# Binding the charged helix and N-terminal strand of ribosomal protein S20

The target is the 30S ribosomal protein S20 from Hyphomicrobiales, possibly one domain of it. S20 is a small protein of the bacterial ribosome that binds ribosomal RNA. The chemical problem is mixed character. One face of a helix carries arginines and glutamates close together, a short strand beside it offers greasy side chains, and loops at the edges add more charge. A binder has to bury the greasy part while giving each charge a suitable partner.

Everything below, structures and outcomes alike, is computed, and no experiment has tested it.

Target sequence: MAAPVTPKPAKRVMITRIQRCEEMQRQFNHAISEHAKAKRAAKARALQKKAKRYCAGKRQAQGIRAYAEALRLLGVQPIDQ

Starting antibody, heavy and light variable domains: VH: QVQLVQSGAEVKKPGSSVKVSCKASGGYLIFLLISWVRQAPGQGLEWMGWILPSYRITNYAQKFQGRVIITADESSNTAYMELNSLKSEDTAVYYCAKIGREYSPDGNALILSGFDIWGQGTMVTVSS VL: DIVLTQTPLSLPVSLGDQASISCRSSQSLLGSDGNTLLHWYLQKPGQSPKLLIYKVSNRFSGVPDRFSGSGSGTDFTLKISRVEAEDLGVYFCSQVNESNVYTFGAGTKLELK

Backbone model:
């Protein structure tokens, strides 16, 4: 009847570029709330808006890179770097 | 720089459970990939499992499947490892550690690297 | 699970010696994606382990260049060109497979003669 559960060969964790975009947006939300007075905060917000547009427009690789730059402007290490 | 600070030593009786905490500072735990590793006295390192809180993914070593529960709490910036049905053989120092992560060239697969930041360890002693 | 066998288990040295530690895996660590995720750690007495080498040959930040890693397939080596007192302790190799499962070698104790 029901066989014992055996581990199937697992694969590497698959994370879509859309999911990465969402994670980096969450990271930016934390970073900007902590670094709102940072010297480059306005530039970081503008770049984050650009990153969000790339991610929504199926240009996720460009969006991820723009998020990373926005985070670095705030002095925060991006999670994808 | 991220730091991981663990809860203090514990003495437990066989059959009970222990829950060890691992608090992150200098970063947000939800964006870290956290592993748990133990070391019995005078012995080597034994991987127990990891958690990726951003995506609510866990992976447990087969030996501990069913006995270990790894969780993360965003509000306290803390990861937890709970080990149930303790035996004397579970006497060990328990470490949390951050896993370095990369993406495959096509950007779709997470590649796990080494343990680049370690907590200080938590001694758990299981005795009658 | 992939078994890692370290030799020797104990390696007595004099300061200034070259040291070489072997890690052999029960199966090839070359992934289908071309990655070999073999790592080395040092655990000094009374301390947590620390990452030395990741992905076979890459020195982690702050690791002196007297440490080097090499190998492929099933055979890997950590070398220390001139052992210093701060290098004493237990060295572990570790791997993570394509199922994201980690295993460790049993360790090699580098100690003074």
């Amino acid at each position: 009847m029901a066989a014992p559960v055996t581990p199937k060969p697992a694969k590497r964790v698959m994370i879509t570029r859309i999911q990465r975009c969402e994670e980096m947006q969450r990271q930016f939300n934390h970073a900007i709330s902590e670094h709102a007075k940072a010297k480059r905060a306005a530039k970081a917000r503008a770049l984050q808006k650009k990153a969000k547009r790339y991610c929504a427009g199926k240009r996720q690789a460009q969006g991820i890179r723009a998020y990373a730059e926005a985070l670095r402007l705030l002095g925060v290490q991006p999670i994808d770097q | 720089q991220v730091q991981l600070v663990q809860s203090g030593a514990e003495v437990k009786k066989p059959g009970s459970s222990v829950k060890v905490s691992c608090k992150a500072s200098g970063g947000y735990l939800i964006f870290l990939l956290i592993s748990w590793v133990r070391q019995a006295p005078g012995q080597g390192l034994e991987w127990m499992g990891w958690i990726l809180p951003s995506y609510r993914i866990t992976n447990y070593a087969q030996k501990f499947q069913g006995r270990v529960i790894i969780t993360a709490d965003e509000s306290s910036n803390t990861a937890y490892m709970e080990l149930n049905s303790l035996k004397s053989e579970d006497t060990a120092v328990y470490y949390c550690a951050k896993i370095g992560r990369e993406y495959s060239p096509d950007g779709n697969a997470l590649i796990l690297s080494g343990f680049d930041i370690w907590g200080q360890g938590t001694m758990v002693t299981v005795s009658s | 699970d992939i078994v890692l066998t370290q030799t020797p288990l104990s390696l007595p040295v004099s300061l200034g010696d070259q040291a070489s530690i072997s890690c052999r895996s029960s199966q090839s660590l070359l992934g289908s994606d071309g990655n070999t995720l073999l790592h080395w750690y040092l655990q000094k007495p009374g301390q947590s382990p620390k990452l030395l080498i990741y992905k076979v040959s890459n020195r982690f930040s702050g690791v002196p260049d007297r440490f080097s890693g090499s190998g492929s397939g099933t055979d890997f080596t950590l070398k220390i060109s001139r052992v210093e007192a701060e290098d004493l302790g237990v060295y572990f190799c570790s791997q993570v497979n394509e199922s994201n499962v980690y295993t460790f070698g049993a360790g090699t104790k580098l100690e003074l003669k």

Residue numbers run sequentially along each chain and follow no antibody numbering scheme. At the start, heavy Y28 and F31 (CDR-H1) sit on the target's helix around H30, and heavy S54 and Y55 (CDR-H2) meet the target's E23. CDR-H3 runs along the target's strand, V13 to I15, while the light chain lies near the target's R12. Each round changes the baseline, the best design so far.

## The light-chain edge: CDR-L1

Round 1 makes the light-chain substitution L37I. The predicted effect is neutral, and the baseline stays as it is. Light L37 only grazes the target's R12, and I37 has no steady contact at all. Heavy Y103 also stops packing on the target's I15. Exchanging one greasy side chain for another of the same size probably changes little where there is so little contact to begin with.

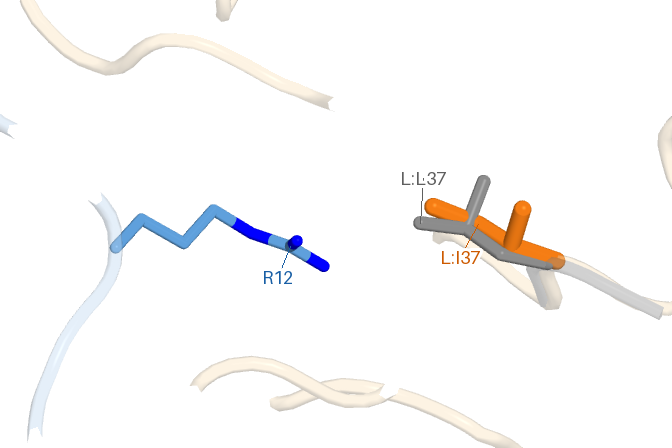
Light L37I beside the target's R12, with the old side chain in gray, the new one in orange and the target in blue. Throughout, dashed lines are the polar contacts of just the one model drawn; the text follows the consensus of the predictions, so the two can differ.

Round 2 makes the light-chain substitution N35R. It is expected to help, and it becomes the new baseline. The contacts do not say why. Light N35 lightly touches the target's R12, R35 makes no steady contact, and light E98 loses a backbone-to-backbone hydrogen bond with R12. An added positive charge near an arginine is not an obvious improvement, so the cause stays open.

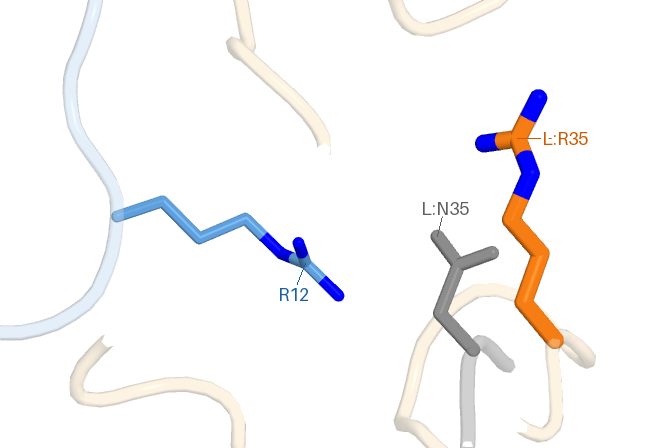
Light N35R, with the target's R12 drawn.

## The heavy-chain loops over strand and helix

Round 3 combines heavy N59E in CDR-H2 with heavy G100E in CDR-H3. The pair is expected to help and is carried forward. E59 now brushes the target's V13, where N59 had no steady contact, and position 100 touches nothing before or after. Elsewhere, heavy I57 begins to pack on the target's I15, and the side chain of heavy N108 hydrogen-bonds to the backbone of R17. Two added negative charges may suit a site rich in lysine and arginine, but the round cannot divide the credit between them.

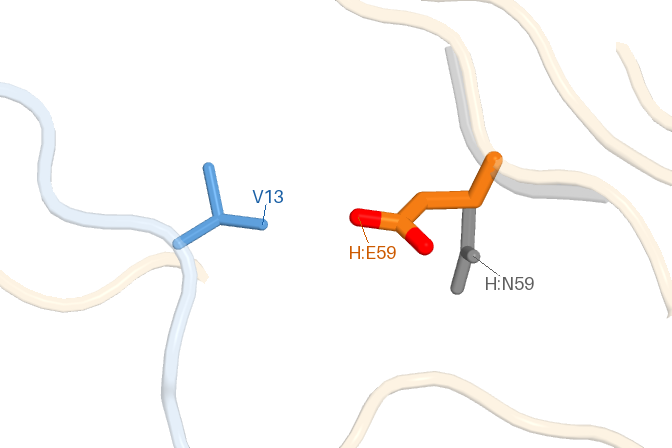
Heavy N59E near the target's V13, with the old binder laid onto the new pose.

Round 4 joins heavy D106S to light V96T, and the prediction barely moves; the baseline is kept. Heavy D106 grazes the target's R17 and S106 does not, while light position 96 is clear of the target either way. The I57 packing and the N108 side-chain hydrogen bond from the previous round both disappear. The neutral result suggests that little depends on either replaced side chain.

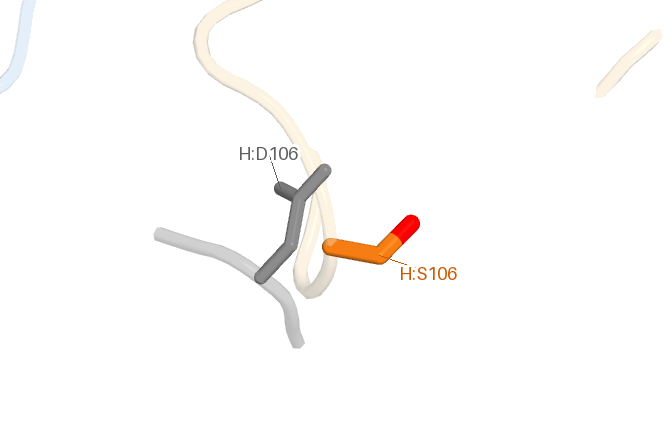
Heavy D106S, with no target residue close enough to be drawn.

Round 5 places a large aromatic in CDR-H1 with heavy I30W. The predicted effect is negative, so the substitution is dropped. I30 lightly touches the target's H30, and W30 lightly touches R26 instead. The contacts of heavy I57 with I15 and of the N108 side chain with the R17 backbone are lost as well. The likely problem is size: tryptophan is much bulkier than isoleucine, yet gains no real packing here.

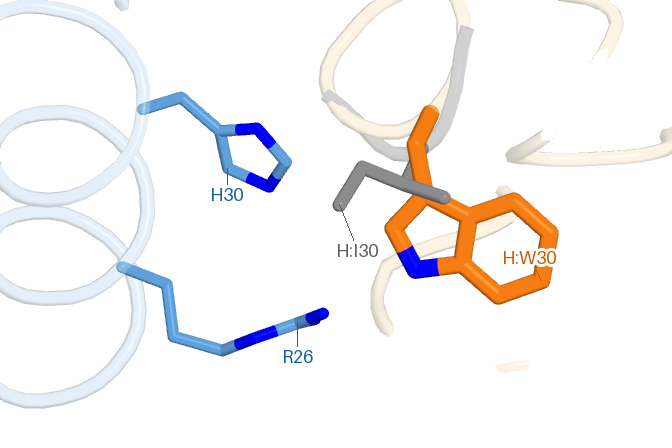
Heavy I30W, with the target's R26 and H30 drawn.

Round 6 pairs heavy I57W with heavy N108Q. It is expected to hurt badly, and the baseline stands. W57 packs on the target's V13 and I15 just as I57 does. Q108 keeps the backbone-to-backbone hydrogen bond with I15 but loses the side-chain hydrogen bond to the backbone of R17. Heavy I111 and light E98 even pick up contacts with R12. That lost hydrogen bond also goes missing in milder rounds, so the contacts do not account for a drop this large.

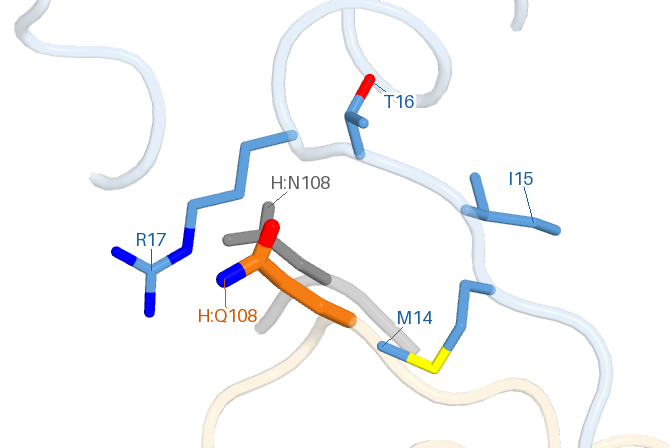
Heavy N108Q, with the target's M14, I15, T16 and R17 drawn.

Round 7 makes the single substitution heavy P105D in CDR-H3. No real change is predicted, and the baseline remains. Both side chains only skim the target's R17. Two side-chain hydrogen bonds to the target's backbone are lost, from heavy Y55 to Q19 and from heavy N108 to R17. An acid near an arginine looks attractive on paper, but no salt bridge forms, which may be why nothing is gained.

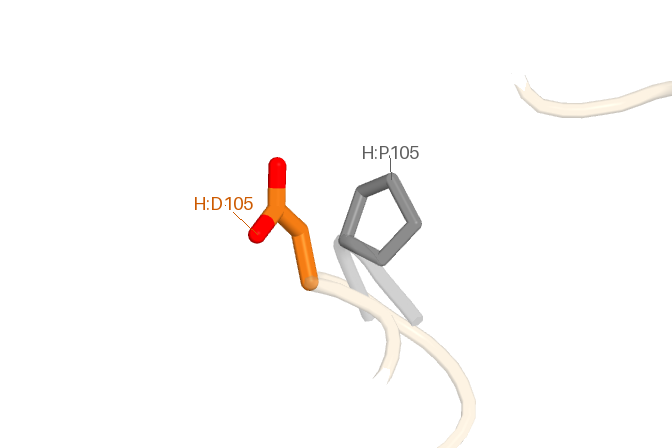
Heavy P105D, with no target residue close enough to be drawn.

## CDR-H1 on the helix, with partners in other loops

Round 8 brings together heavy F31T, light E98Q and light N100L. The predicted effect is strongly negative, and none of the three is kept. F31 packs across the target's E23, R26, Q27, H30 and I79, whereas T31 reaches only Q27 and I79. The light chain actually gains: Q98 packs on A10 and bonds backbone to backbone with K11, and L100 packs on K11 and V13. Threonine is probably too small to cover what the phenylalanine ring covers, though the round does not isolate that substitution.

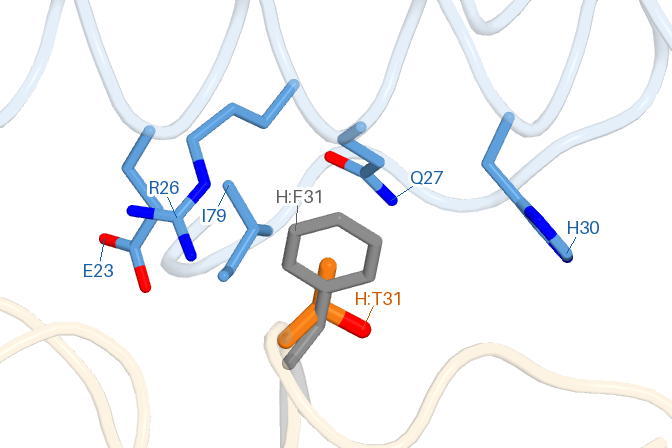
Heavy F31T, with the target's E23, R26, Q27, H30 and I79 drawn.

Round 9 pairs heavy Y28L with heavy G107L. It is expected to hurt, and the baseline is unchanged. Y28 packs on the target's H30 and E34 and hydrogen-bonds to E34; L28 keeps only the packing on H30. At position 107 the backbone hydrogen bond to R20 gives way to a light touch on M14. Heavy R101 gains a salt bridge with the target's D80 but also comes close to R20, a like charge. Leucine's side chain cannot hydrogen-bond, which plausibly costs the E34 contact, but the two substitutions are not separated.

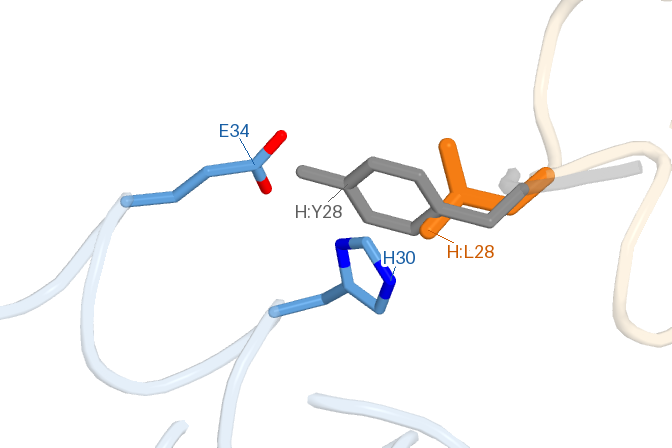
Heavy Y28L, with the target's H30 and E34 drawn.

Round 10 combines heavy L33D, heavy D106S and light L37Y. The predicted effect is positive, and all three enter the baseline. D33 grazes the target's I79, the backbone of S106 hydrogen-bonds to R17, and Y37 makes no steady contact. Heavy R101 now packs on I79, but heavy Y28 stops packing on E34, F31 on E23 and W50 on V13. With contacts both won and lost, the gain has no clear explanation and belongs to the set as a whole.

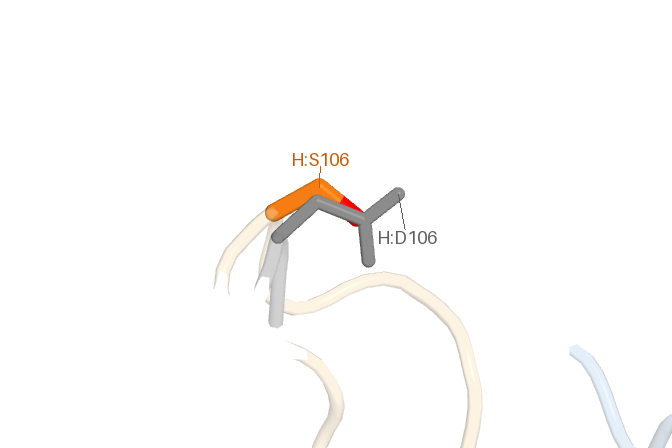
Heavy D106S, with no target residue close enough to be drawn.

## The light chain again: CDR-L1 and CDR-L3

Round 11 makes the light-chain substitution G31Q. The prediction is essentially level, and the baseline stays. Neither glycine nor glutamine makes steady contact with the target, which fits the flat result.

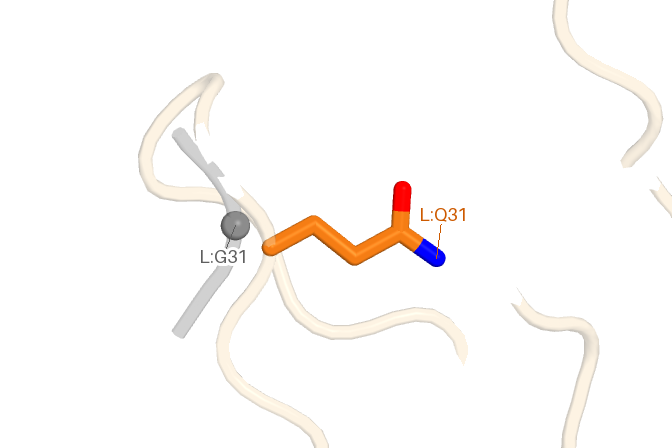
Light G31Q, with no target residue close enough to be drawn.

Round 12 groups heavy P105D, light G31Q and light N97S. Together they are expected to hurt, and they are set aside. D105 still only skims the target's R17, Q31 now hydrogen-bonds to R12, and position 97 has no steady contact before or after. Heavy L52, heavy Y103 and light E98 also gain contacts, while heavy Y55 loses its hydrogen bond to the Q19 backbone. P105D and G31Q are each neutral alone, so suspicion falls on N97S or on the combination, but the contacts do not settle it.

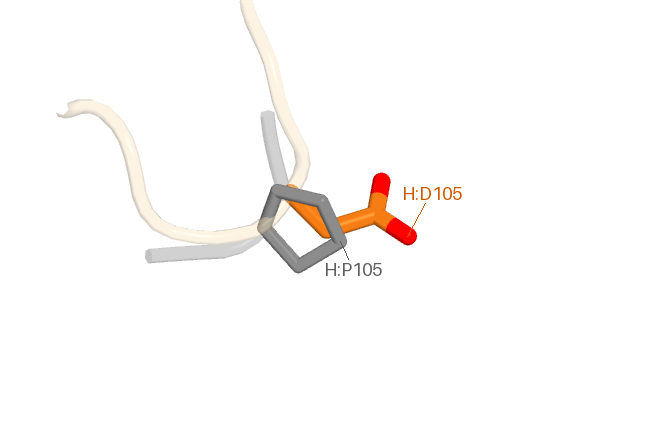
Heavy P105D, with no target residue close enough to be drawn.

Round 13 makes the light-chain substitution E98W in CDR-L3. A large loss is predicted, and the baseline holds. E98 lies lightly against the target's K11 and R12; W98 lies just as lightly against T6, A10 and R12. Heavy Y103 gains a hydrogen bond to D80, and heavy Y55 loses its bond to the Q19 backbone. The likely cost is charge, since a negative side chain beside two positive ones is replaced by a neutral one.

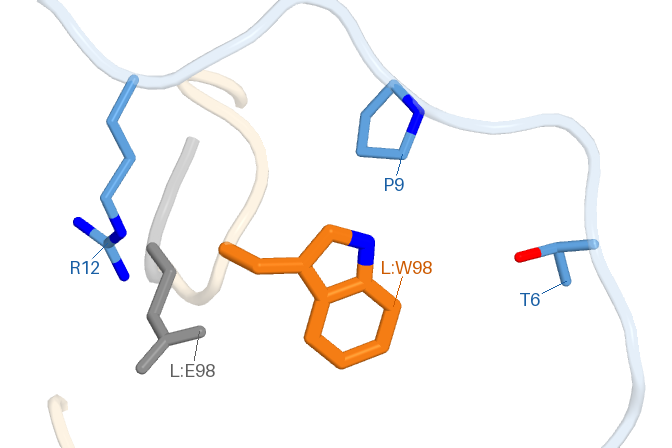
Light E98W, with the target's T6, P9 and R12 drawn.

## The aromatic positions and the polar contacts around them

Round 14 pairs heavy F31Y with heavy Y103T. It is expected to hurt badly, and the baseline stays. Y31 keeps the packing of F31 on the target's R26, Q27, H30 and I79 and adds hydrogen bonds to H30 and to the backbone of R26 and Q27. Y103, however, packs on I15, R20 and D80, while T103 merely grazes Q81. The small threonine leaving that surface uncovered is the likelier cause, though the pair is not separated here.

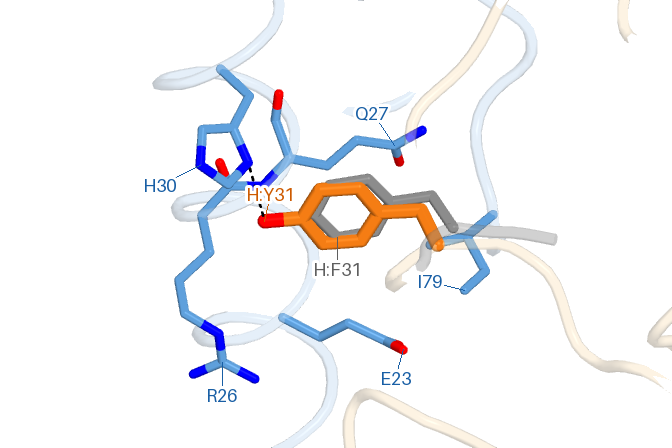
Heavy F31Y, with the target's E23, R26, Q27, H30 and I79 drawn.

Round 15 makes the single substitution heavy Y103H. The predicted effect is again strongly negative, and the baseline is kept. H103 hydrogen-bonds to the target's R20 and D80 and packs on both, but it no longer packs on I15. Heavy W50 gains packing on V13, and heavy Y55 loses its bond to the Q19 backbone. Histidine's smaller, more polar ring probably serves the greasy I15 less well, and the new hydrogen bonds do not appear to compensate.

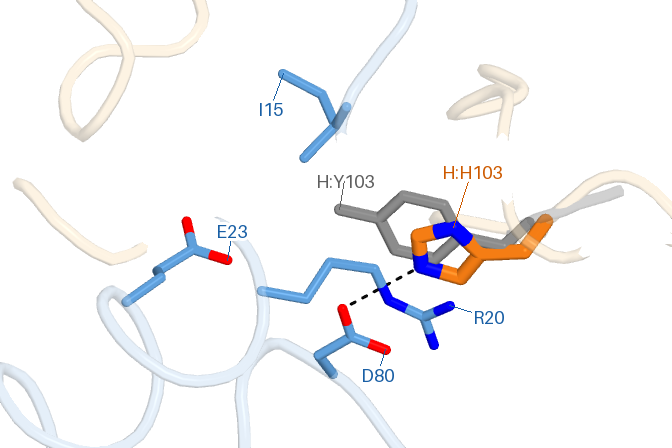
Heavy Y103H, with the target's I15, R20, E23 and D80 drawn.

Round 16 combines heavy Y28E with heavy S106T. The prediction falls sharply, and neither is adopted. Y28 packs on the target's H30 and hydrogen-bonds to E34, whereas E28 sets one negative charge near another. T106 also lacks the backbone hydrogen bond that S106 makes to R17. Repulsion at E34 is a plausible reason, but the share of each substitution is unknown.

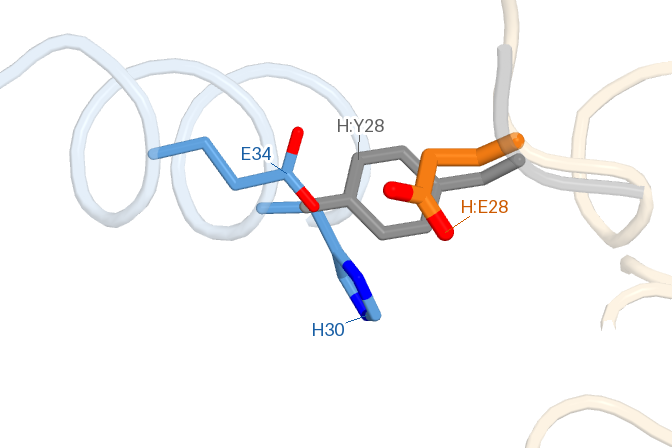
Heavy Y28E, with the target's H30 and E34 drawn.

Round 17 joins heavy S54N to light S99D. It is expected to hurt, and the baseline is retained. S54 hydrogen-bonds to the target's E23 and packs on it; N54 keeps the packing but bonds to R26 instead. D99 still packs on K11 and adds a hydrogen bond to its backbone. Losing a polar partner for the charged E23 may matter, but the two substitutions are not separated.

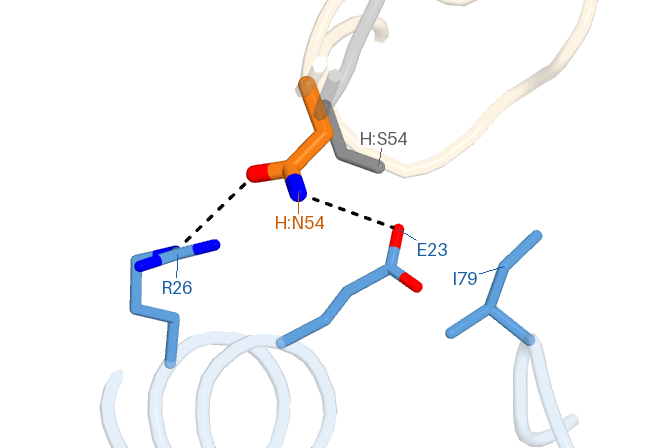
Heavy S54N, with the target's E23, R26 and I79 drawn.

## The best design

The best design overall is the baseline set in round 10. It carries light N35R and L37Y with heavy L33D, N59E, G100E and D106S, and is predicted to be far better than the start. In its modelled complex, heavy E59 forms a salt bridge with the target's K11.

Final antibody, heavy and light variable domains: VH: QVQLVQSGAEVKKPGSSVKVSCKASGGYLIFLDISWVRQAPGQGLEWMGWILPSYRITEYAQKFQGRVIITADESSNTAYMELNSLKSEDTAVYYCAKIEREYSPSGNALILSGFDIWGQGTMVTVSS VL: DIVLTQTPLSLPVSLGDQASISCRSSQSLLGSDGRTYLHWYLQKPGQSPKLLIYKVSNRFSGVPDRFSGSGSGTDFTLKISRVEAEDLGVYFCSQVNESNVYTFGAGTKLELK

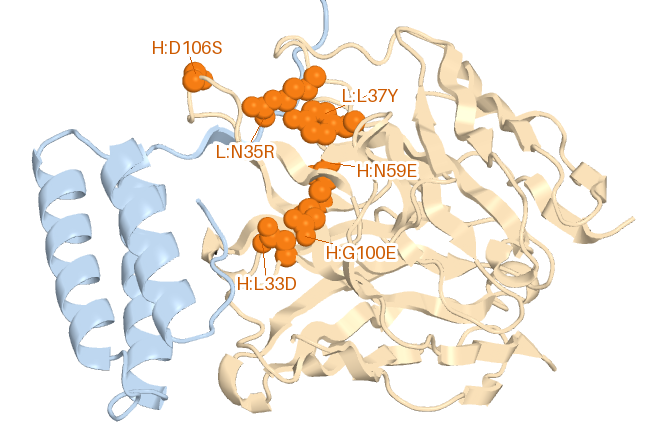
The whole final complex, with the target in pale blue, the binder in pale orange and the side chains that differ from the start as orange spheres.

## What this target wants from a binder

The predictions favor a heavy chain that does most of the work. The clearest single position is heavy 103, where tyrosine covers the target's I15, R20 and D80; histidine alone is predicted to cost a great deal, and threonine fares just as badly in a pair. In CDR-H1, an aromatic at 31 covers the helix around H30, and tyrosine at 28 combines packing with a hydrogen bond to E34. Replacements at both positions appear only in losing combinations, so that advice is less certain. Serine at heavy 54, bonded to E23, carries the same caution.

Charge should answer charge. Light E98 sits beside K11 and R12, and losing its negative charge goes with large predicted losses, once as a lone substitution. Acids at heavy 59 and 100 help as a pair. An acid at heavy 28, facing E34, is best avoided.

Bulk needs room: tryptophan at heavy 30 is predicted to hurt without gaining real packing. Glycine at heavy 107, whose backbone bonds to R20, looks worth keeping, although leucine was tried there only alongside another change. Light 31 and heavy 105 tolerate substitution on their own, so they offer little leverage. Light N35R helps for reasons the contacts do not reveal, a reminder that a contact list explains only part of a prediction.